Mutations in a nanobody designed against a DUF3848 protein

The starting design was a 126-residue nanobody (VHH) modelled against a largely helical site on a DUF3848 domain-containing protein from Agathobacter rectalis. All structures and outcomes described here were computational predictions, and none came from an assay. Residues are numbered sequentially along each chain, without an antibody numbering scheme.

Target sequence, possibly one domain of the protein: MDENVIEIKKQVRKVIELLEQRIILEPNRPILKTLYDRYMKAEEIISSNEDISKIMISGGCRAYLDAFSDYMNPLLGEMDKAEKMLSNLKK

Starting nanobody: QVQLVESGGGLVQAGGSLRLSCAASGRTSNIKAIGWFRQAPGKEREIVGAILSSDGSTYYADSVRGRVTISRDYAQNTVYLQMNSLKPEDTAVYYCAAVVKVRAGSTDPLELYQYWGQGTQVTVSS

In the nanobody's CDR1, Lys32 formed a salt bridge with target Glu20, and Ala33 rested against target Ile24. In CDR2, Leu52 lay across target Gln21, Ile24 and Leu25, and Ser54 hydrogen-bonded to Gln21. Ser57 and Tyr59 both leaned on target Leu25, with the tyrosine also reaching Pro27 in the adjoining loop.

In CDR3, Val102 sat against target Glu20, Ile24 and Tyr36, with a backbone hydrogen bond to the tyrosine. Arg103 and Ser106 made backbone hydrogen bonds to target Lys33, while Pro109 touched target Pro27 and Leu112 touched target Ile23. This was the first working design. Each mutant was built on the working design of the moment and compared with it.

The first mutant combined Ser54Gly and Ser57Ala in CDR2. Relative to the working design, the pair made the nanobody an equivalent binder in the prediction. Gly54 gave up the serine's hydrogen bond to target Gln21 and had no lasting contact, while Ala57 met target Leu25 as the serine had. In CDR3, contact with target Tyr36 passed from Val102 to Ala104. Neither serine hydroxyl appeared essential, and the starting design was retained.

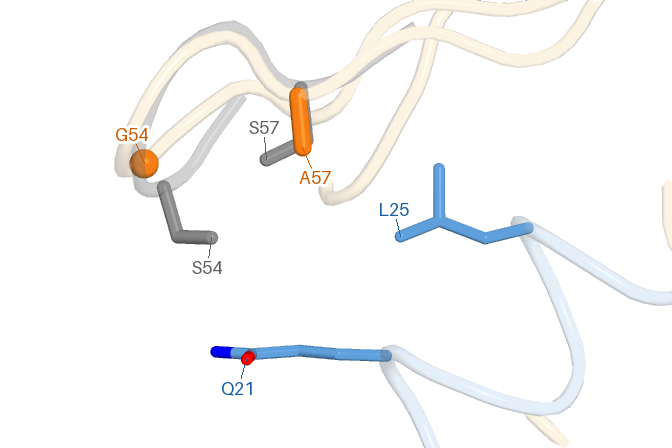
Ser54Gly and Ser57Ala beside target Gln21 and Leu25, with old side chains in gray, new ones in orange and target residues in blue. Dashes in these pictures mark polar contacts in a single prediction; a bond that most other predictions lack is treated as absent in the text.

The next mutant carried Ser57Arg alone. After this mutation, the predicted affinity for the target was higher. The serine had only rested on target Leu25, whereas the arginine kept that contact and added a hydrogen bond to target Gln21. Arginine probably suited the spot because its long aliphatic stem could lie against the leucine while its polar tip reached the glutamine. In CDR3, Thr107 also gained contact with target Ile23 and a backbone-to-backbone hydrogen bond with target Asn28. Arg57 entered the working design.

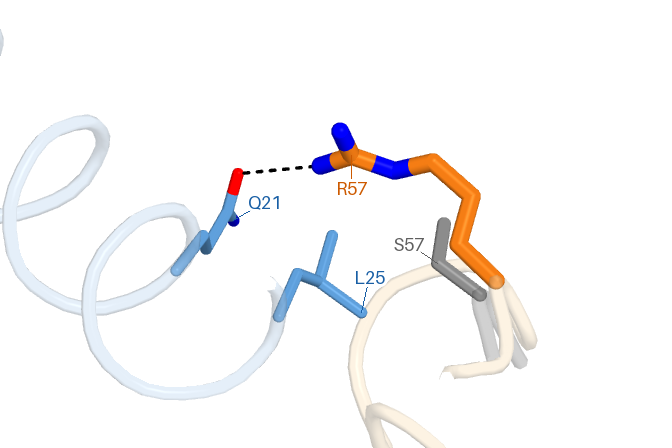
Ser57Arg with target Gln21 and Leu25.

In the Thr107Gly mutant, changed in CDR3, modelled recognition of the target was intact. The threonine had lain against target Ile23 and Lys33 and hydrogen-bonded to the backbone of Asn28. Glycine merely grazed target Pro27, Asn28 and Lys33. Since those interactions could go without an evident cost, the threonine seemed to contribute little overall. The mutation was not carried forward.

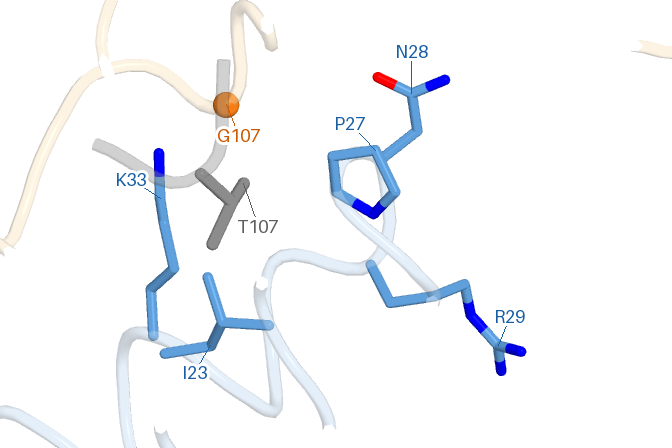
Thr107Gly near target Ile23, Pro27, Asn28 and Lys33.

Leu52Phe and Tyr59Trp together enlarged two CDR2 side chains. They left the nanobody, by prediction, about as good a binder as the working design. Phe52 covered target Gln21, Ile24 and Leu25 as the leucine had, while Trp59 kept Leu25 but lost the tyrosine's contact with Pro27.

The nanobody also shifted on the target. Its Lys32 settled against target Glu20, Ser54 met Glu17 and Asp55 hydrogen-bonded to Gln21, while Ala33 left Ile24, Arg57 left Leu25 and Thr107 left Ile23. The larger rings seemed to be accommodated by trading one set of contacts for another, and neither was kept.

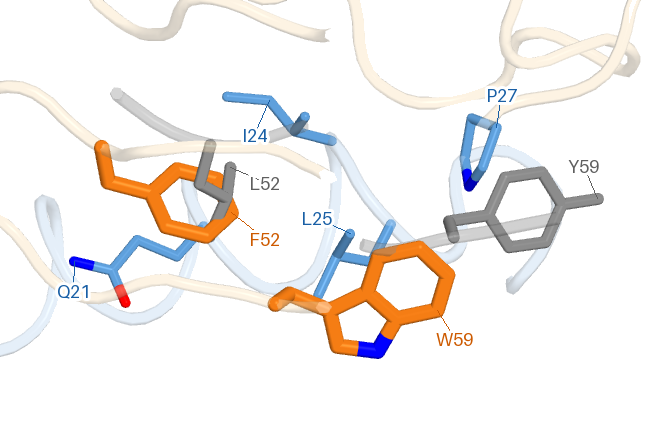
Leu52Phe and Tyr59Trp with target Gln21, Ile24, Leu25 and Pro27.

Val102Phe and Pro109Ile followed in CDR3, and afterwards the computed affinity was higher. The valine had been touching target Glu20 and Tyr36, with a backbone hydrogen bond to the latter. Phenylalanine lost that bond but spread across Glu20, Ile23, Ile24 and Tyr36. Ile109 lay on target Pro27, as the proline had. Elsewhere, the nanobody's Thr107 and Leu112 drew away from target Ile23, and Thr107 lost its backbone bond to Asn28.

A broad aromatic ring covering the two isoleucines was a plausible source of the gain, although the mutations were not tested separately. Both joined the working design.

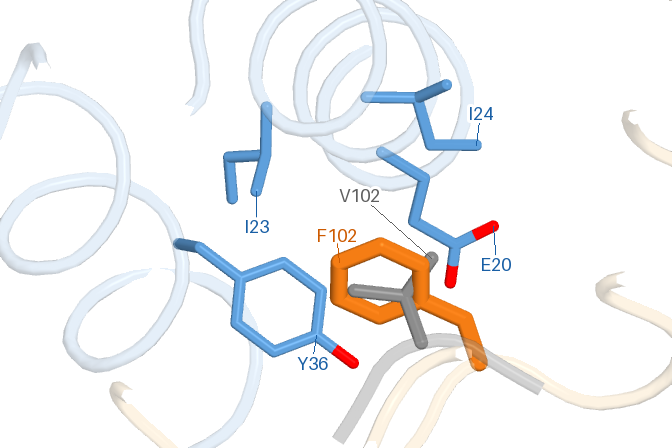
Val102Phe among target Glu20, Ile23, Ile24 and Tyr36.

In the mutant with Leu52Met and Tyr59Asn, predicted recognition of the target was about the same. Methionine, a flexible hydrophobic residue close to leucine in size, preserved the contacts with target Gln21, Ile24 and Leu25. Asn59 lost Pro27 but stayed on Leu25 and hydrogen-bonded to its backbone. The nanobody also lost the Lys32 salt bridge to target Glu20, the Ala33 contact with Ile24 and the Ser54 bond to Gln21. The new backbone bond may have offset some of this. The working design did not change.

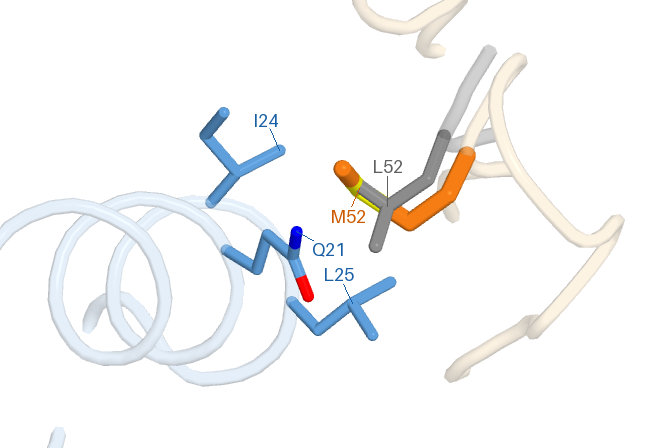
Leu52Met against target Gln21, Ile24 and Leu25.

Arg57Tyr with Tyr59Trp made the nanobody a far poorer predicted binder than the working design. The arginine had linked target Gln21 and Leu25, and Tyr59 had covered Leu25 and Pro27. The mutant could not be placed reliably on the target, so its contacts offered no explanation. Trp59 had been tolerated earlier alongside Phe52, which cast some suspicion on the loss of arginine or on crowding between the new rings. Both mutations were dropped.

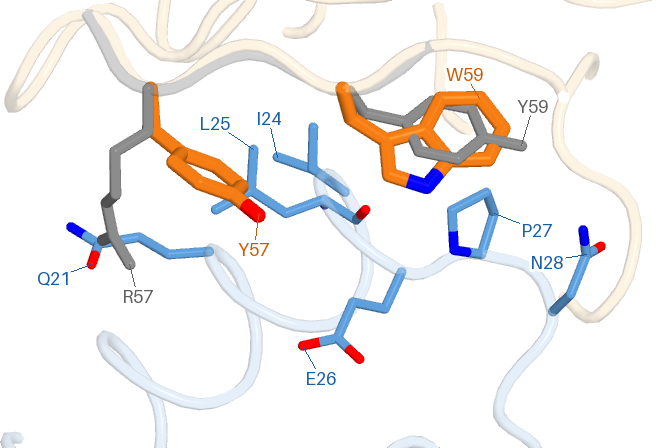
Arg57Tyr and Tyr59Trp laid onto the working design's pose, near target Gln21, Leu25, Pro27 and Asn28.

After Thr107Asn and Leu112Asp in CDR3, the affinity for the target was predicted to be higher. By then Thr107 had no persistent contact, and Leu112 only brushed target Ile23. Asn107 came lightly against target Lys33, and Asp112 formed a salt bridge with that lysine. The nanobody's Arg103 regained a backbone hydrogen bond to Lys33, while Ser54 lost its bond to Gln21 and Ala104 left Tyr36.

Replacing an underused hydrophobic side chain with a charge partner for the lysine was the likeliest explanation, though a contribution from Asn107 could not be excluded. Both mutations were carried forward.

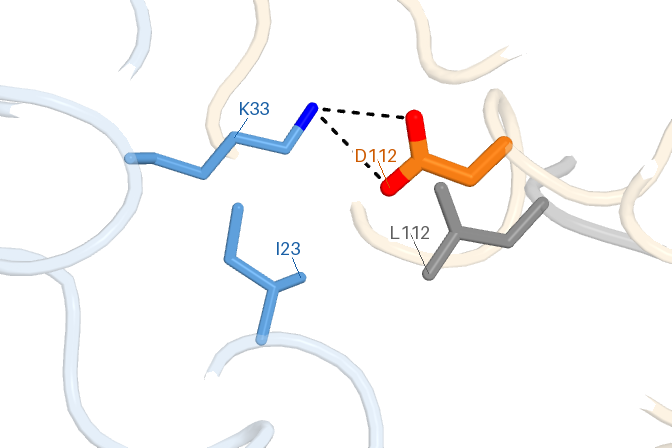
Leu112Asp with target Ile23 and Lys33.

In the mutant combining Arg57Ser and Asp112Tyr, modelled recognition was much poorer. Ser57 held neither of the arginine's partners, target Gln21 and Leu25. Tyr112 lay against target Ile23 and Pro27, giving up the salt bridge to Lys33. The nanobody's Lys32 also lost its salt bridge to target Glu20, Ala33 left Ile24 and Tyr59 left Pro27.

Hydrogen bonds from Ser54 to target Gln21 and from Asn107 to Lys33, along with Ala104 touching Tyr36, evidently did not compensate. The damage could not be divided between the two mutations, and neither was kept.

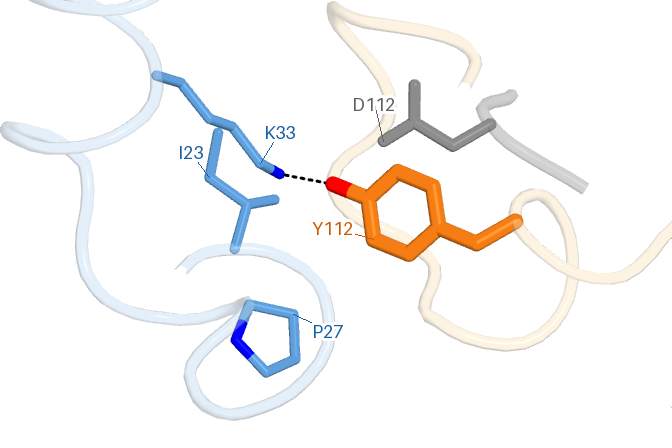
Asp112Tyr near target Ile23, Pro27 and Lys33.

Asp112Tyr was next paired with Leu52Tyr. Relative to the working design, this gave a far poorer binder in the prediction. Tyr52 stayed on target Gln21 and Ile24 and hydrogen-bonded to the Gln21 backbone, but lost the leucine's contact with Leu25. Tyr112 touched target Ile23, Ile24 and Pro27 in place of the Lys33 salt bridge.

The pose moved, separating the nanobody's Lys32 from target Glu20, Ala33 from Ile24 and Arg57 from Gln21, although Ala104 reached Tyr36 and Asn107 bonded to Lys33. Extra aromatic surface seemed a poor exchange for the charge pairs and the Leu25 contact. The working design stood.

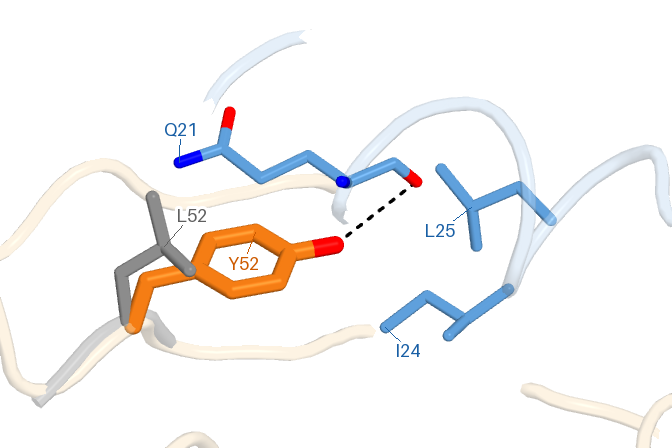
Leu52Tyr with target Gln21, Ile24 and Leu25, the earlier nanobody laid onto the new pose.

After Ala50Leu in CDR2 and Phe102Leu in CDR3, the computed affinity was much lower. Leu50 pressed against target Ile24, which the alanine had scarcely reached. Leu102 retained target Glu20, Ile23 and Tyr36 but lost Ile24. The nanobody's Tyr59 left target Pro27 and Gly105 lost a backbone hydrogen bond to Asp37, while Lys32 lay closer against Glu20 and Ser54 bonded to Gln21. Covering Ile24 from position 50 apparently did not replace the ring, though Leu50 might itself have crowded the interface. Neither mutation was adopted.

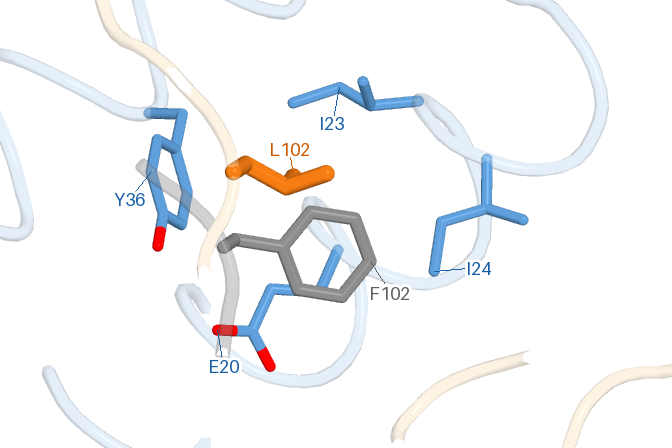
Phe102Leu among target Glu20, Ile23, Ile24 and Tyr36.

In the mutant with Leu52Tyr in CDR2 and Arg103Ser in CDR3, predicted recognition was far poorer. Tyr52 again touched target Gln21 and Ile24 but missed Leu25. Ser103 preserved the backbone hydrogen bond to target Lys33, and the nanobody's Asp55 gained a bond to Gln21. The visible loss therefore pointed toward position 52, although the Arg103 side chain could have mattered in ways the contacts did not show. This pair was also set aside.

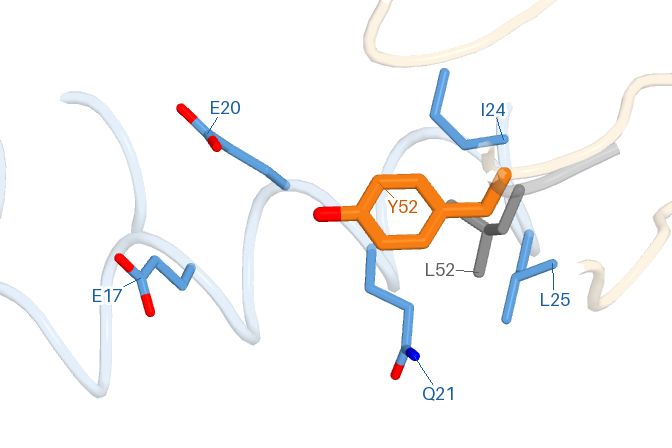
Leu52Tyr near target Gln21, Ile24 and Leu25.

Leu52Tyr together with Arg57His, both in CDR2, made the nanobody a much poorer predicted binder. Tyr52 lay against target Glu20, Gln21 and Ile24, once more without Leu25. The shorter His57 kept Leu25 but lost the arginine's hydrogen bond to Gln21. The nanobody's Asp55 bonded to Gln21 instead, Lys32 rested on Glu20, and Ala104 met Asp37 as Gly105 lost its bond there. Every Tyr52 mutant had lost that position's Leu25 contact and fared badly, which suggested a poor fit, though each carried a second mutation. Leu52 and Arg57 remained.

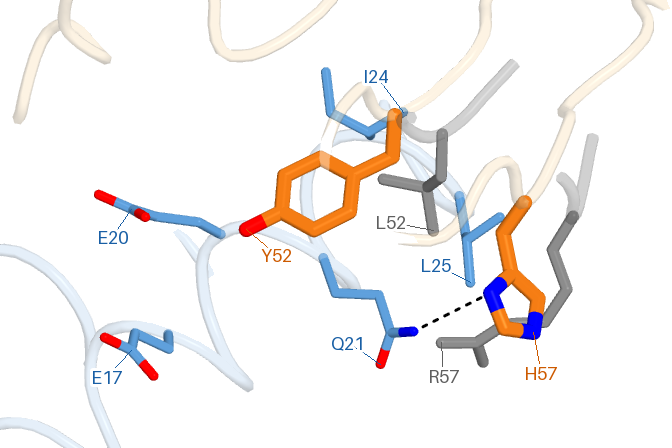
Leu52Tyr and Arg57His with target Glu20, Gln21, Ile24 and Leu25.

After the single CDR1 mutation Lys32Arg, the expected affinity was essentially the same. Arginine maintained the salt bridge with target Glu20, suggesting that either positive side chain could serve. In CDR3, Ala104 reached target Met40, while Phe102 lost contact with Ile23 and Tyr36. The working design kept its lysine.

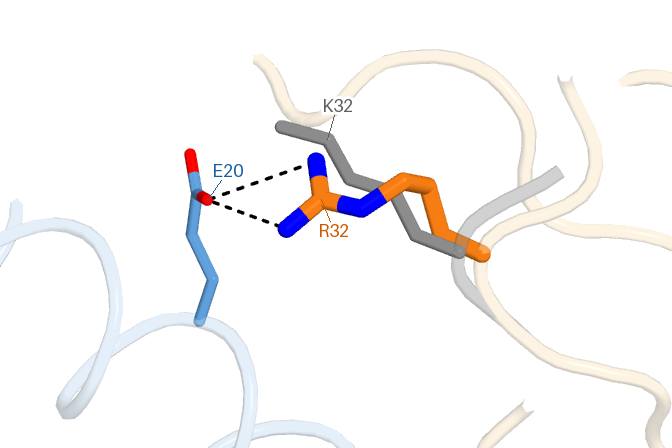
Lys32Arg beside target Glu20.

In the Gly105Ile mutant, changed in CDR3, modelled recognition was poorer. The glycine had made a backbone hydrogen bond to target Asp37, whereas isoleucine found no stable contact. Nearby, the nanobody's Arg103 lost its backbone bond to target Lys33. A bulky, beta-branched residue probably restricted a loop shape that glycine allowed. Gly105 was retained.

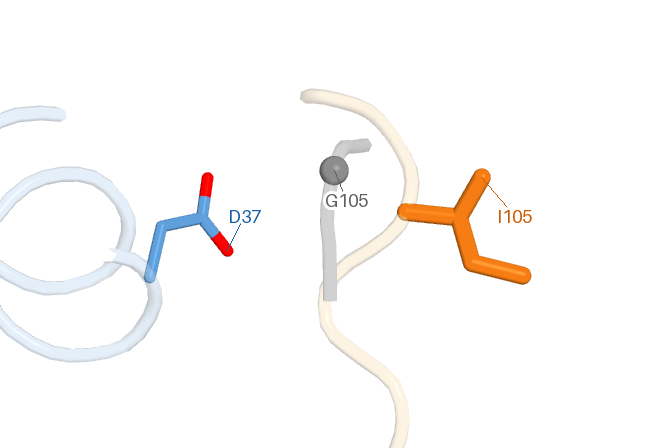
Gly105Ile near target Asp37.

Relative to the working design, Arg57Thr with Tyr59Val in CDR2 gave a far poorer predicted binder. Arg57 had engaged target Gln21 and Leu25, while Tyr59 had covered Leu25 and Pro27 and, in this design, hydrogen-bonded to Asn28. No dependable pose emerged for the mutant. The short, branched replacements may have lacked the reach for these interactions, but there were no contacts to confirm it. Neither was carried forward.

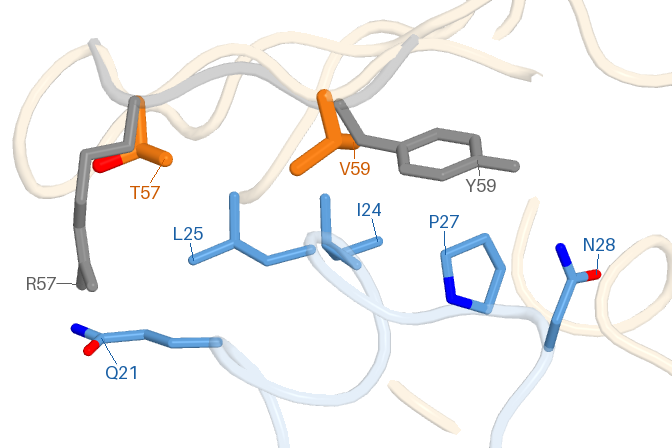
Arg57Thr and Tyr59Val laid onto the working design's pose, near target Gln21, Leu25, Pro27 and Asn28.

After Leu52Phe alone, the predicted affinity was much lower. The leucine had fitted against target Gln21, Ile24 and Leu25, and the mutant had no trustworthy pose from which to read new contacts. Phe52 had been tolerated earlier, together with Trp59, in a shifted pose and before the CDR3 mutations. Room for a ring here thus seemed to depend on the rest of the interface. Leu52 stayed.

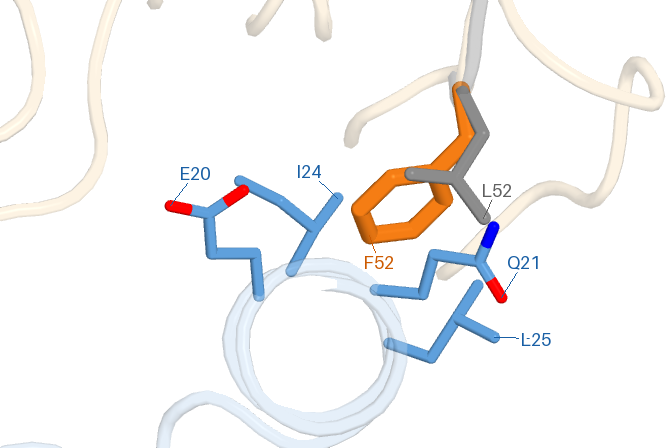
Leu52Phe laid onto the working design's pose, near target Glu20, Gln21, Ile24 and Leu25.

The best design overall carried Ser57Arg, Val102Phe, Thr107Asn, Pro109Ile and Leu112Asp. It was predicted to bind far better than the starting nanobody, and its interface was modelled with confidence.

Final nanobody: QVQLVESGGGLVQAGGSLRLSCAASGRTSNIKAIGWFRQAPGKEREIVGAILSSDGRTYYADSVRGRVTISRDYAQNTVYLQMNSLKPEDTAVYYCAAVVKFRAGSNDILEDYQYWGQGTQVTVSS

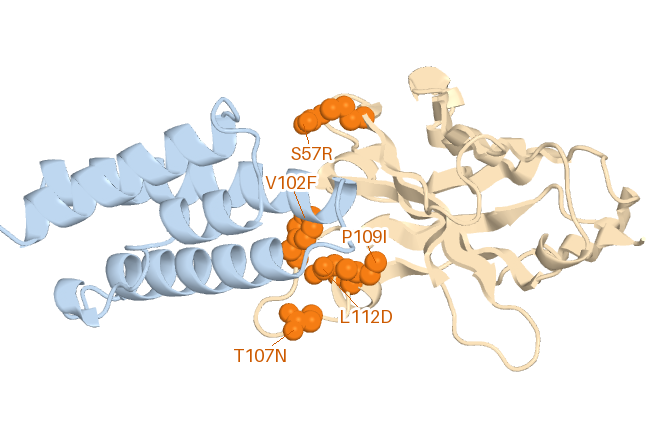
The final complex, with the target in pale blue, the nanobody in pale orange and side chains that differ from the start as orange spheres.

The predictions favored a binder that covered the target's hydrophobic patch of Ile23, Ile24, Leu25 and Pro27 and paired with the polar residues around it. On the nanobody, that meant a leucine-sized hydrophobic residue at 52, a broad ring such as phenylalanine at 102, and arginine at 57 to span target Leu25 and Gln21. Ala33, Tyr59 and Ile109 completed the cover. A positive residue at 32 matched target Glu20, aspartate at 112 matched Lys33, and the CDR3 backbone at 103, 105 and 106 bonded to Lys33 and Asp37.

Positions 54 and 107 appeared forgiving, and 59 accepted some changes while Arg57 was present. The predictions disfavored an aromatic ring at 52 in the final setting and isoleucine in place of Gly105. They also went against every mutant that gave up Arg57, Phe102 or Asp112, although those losses always came with a second mutation.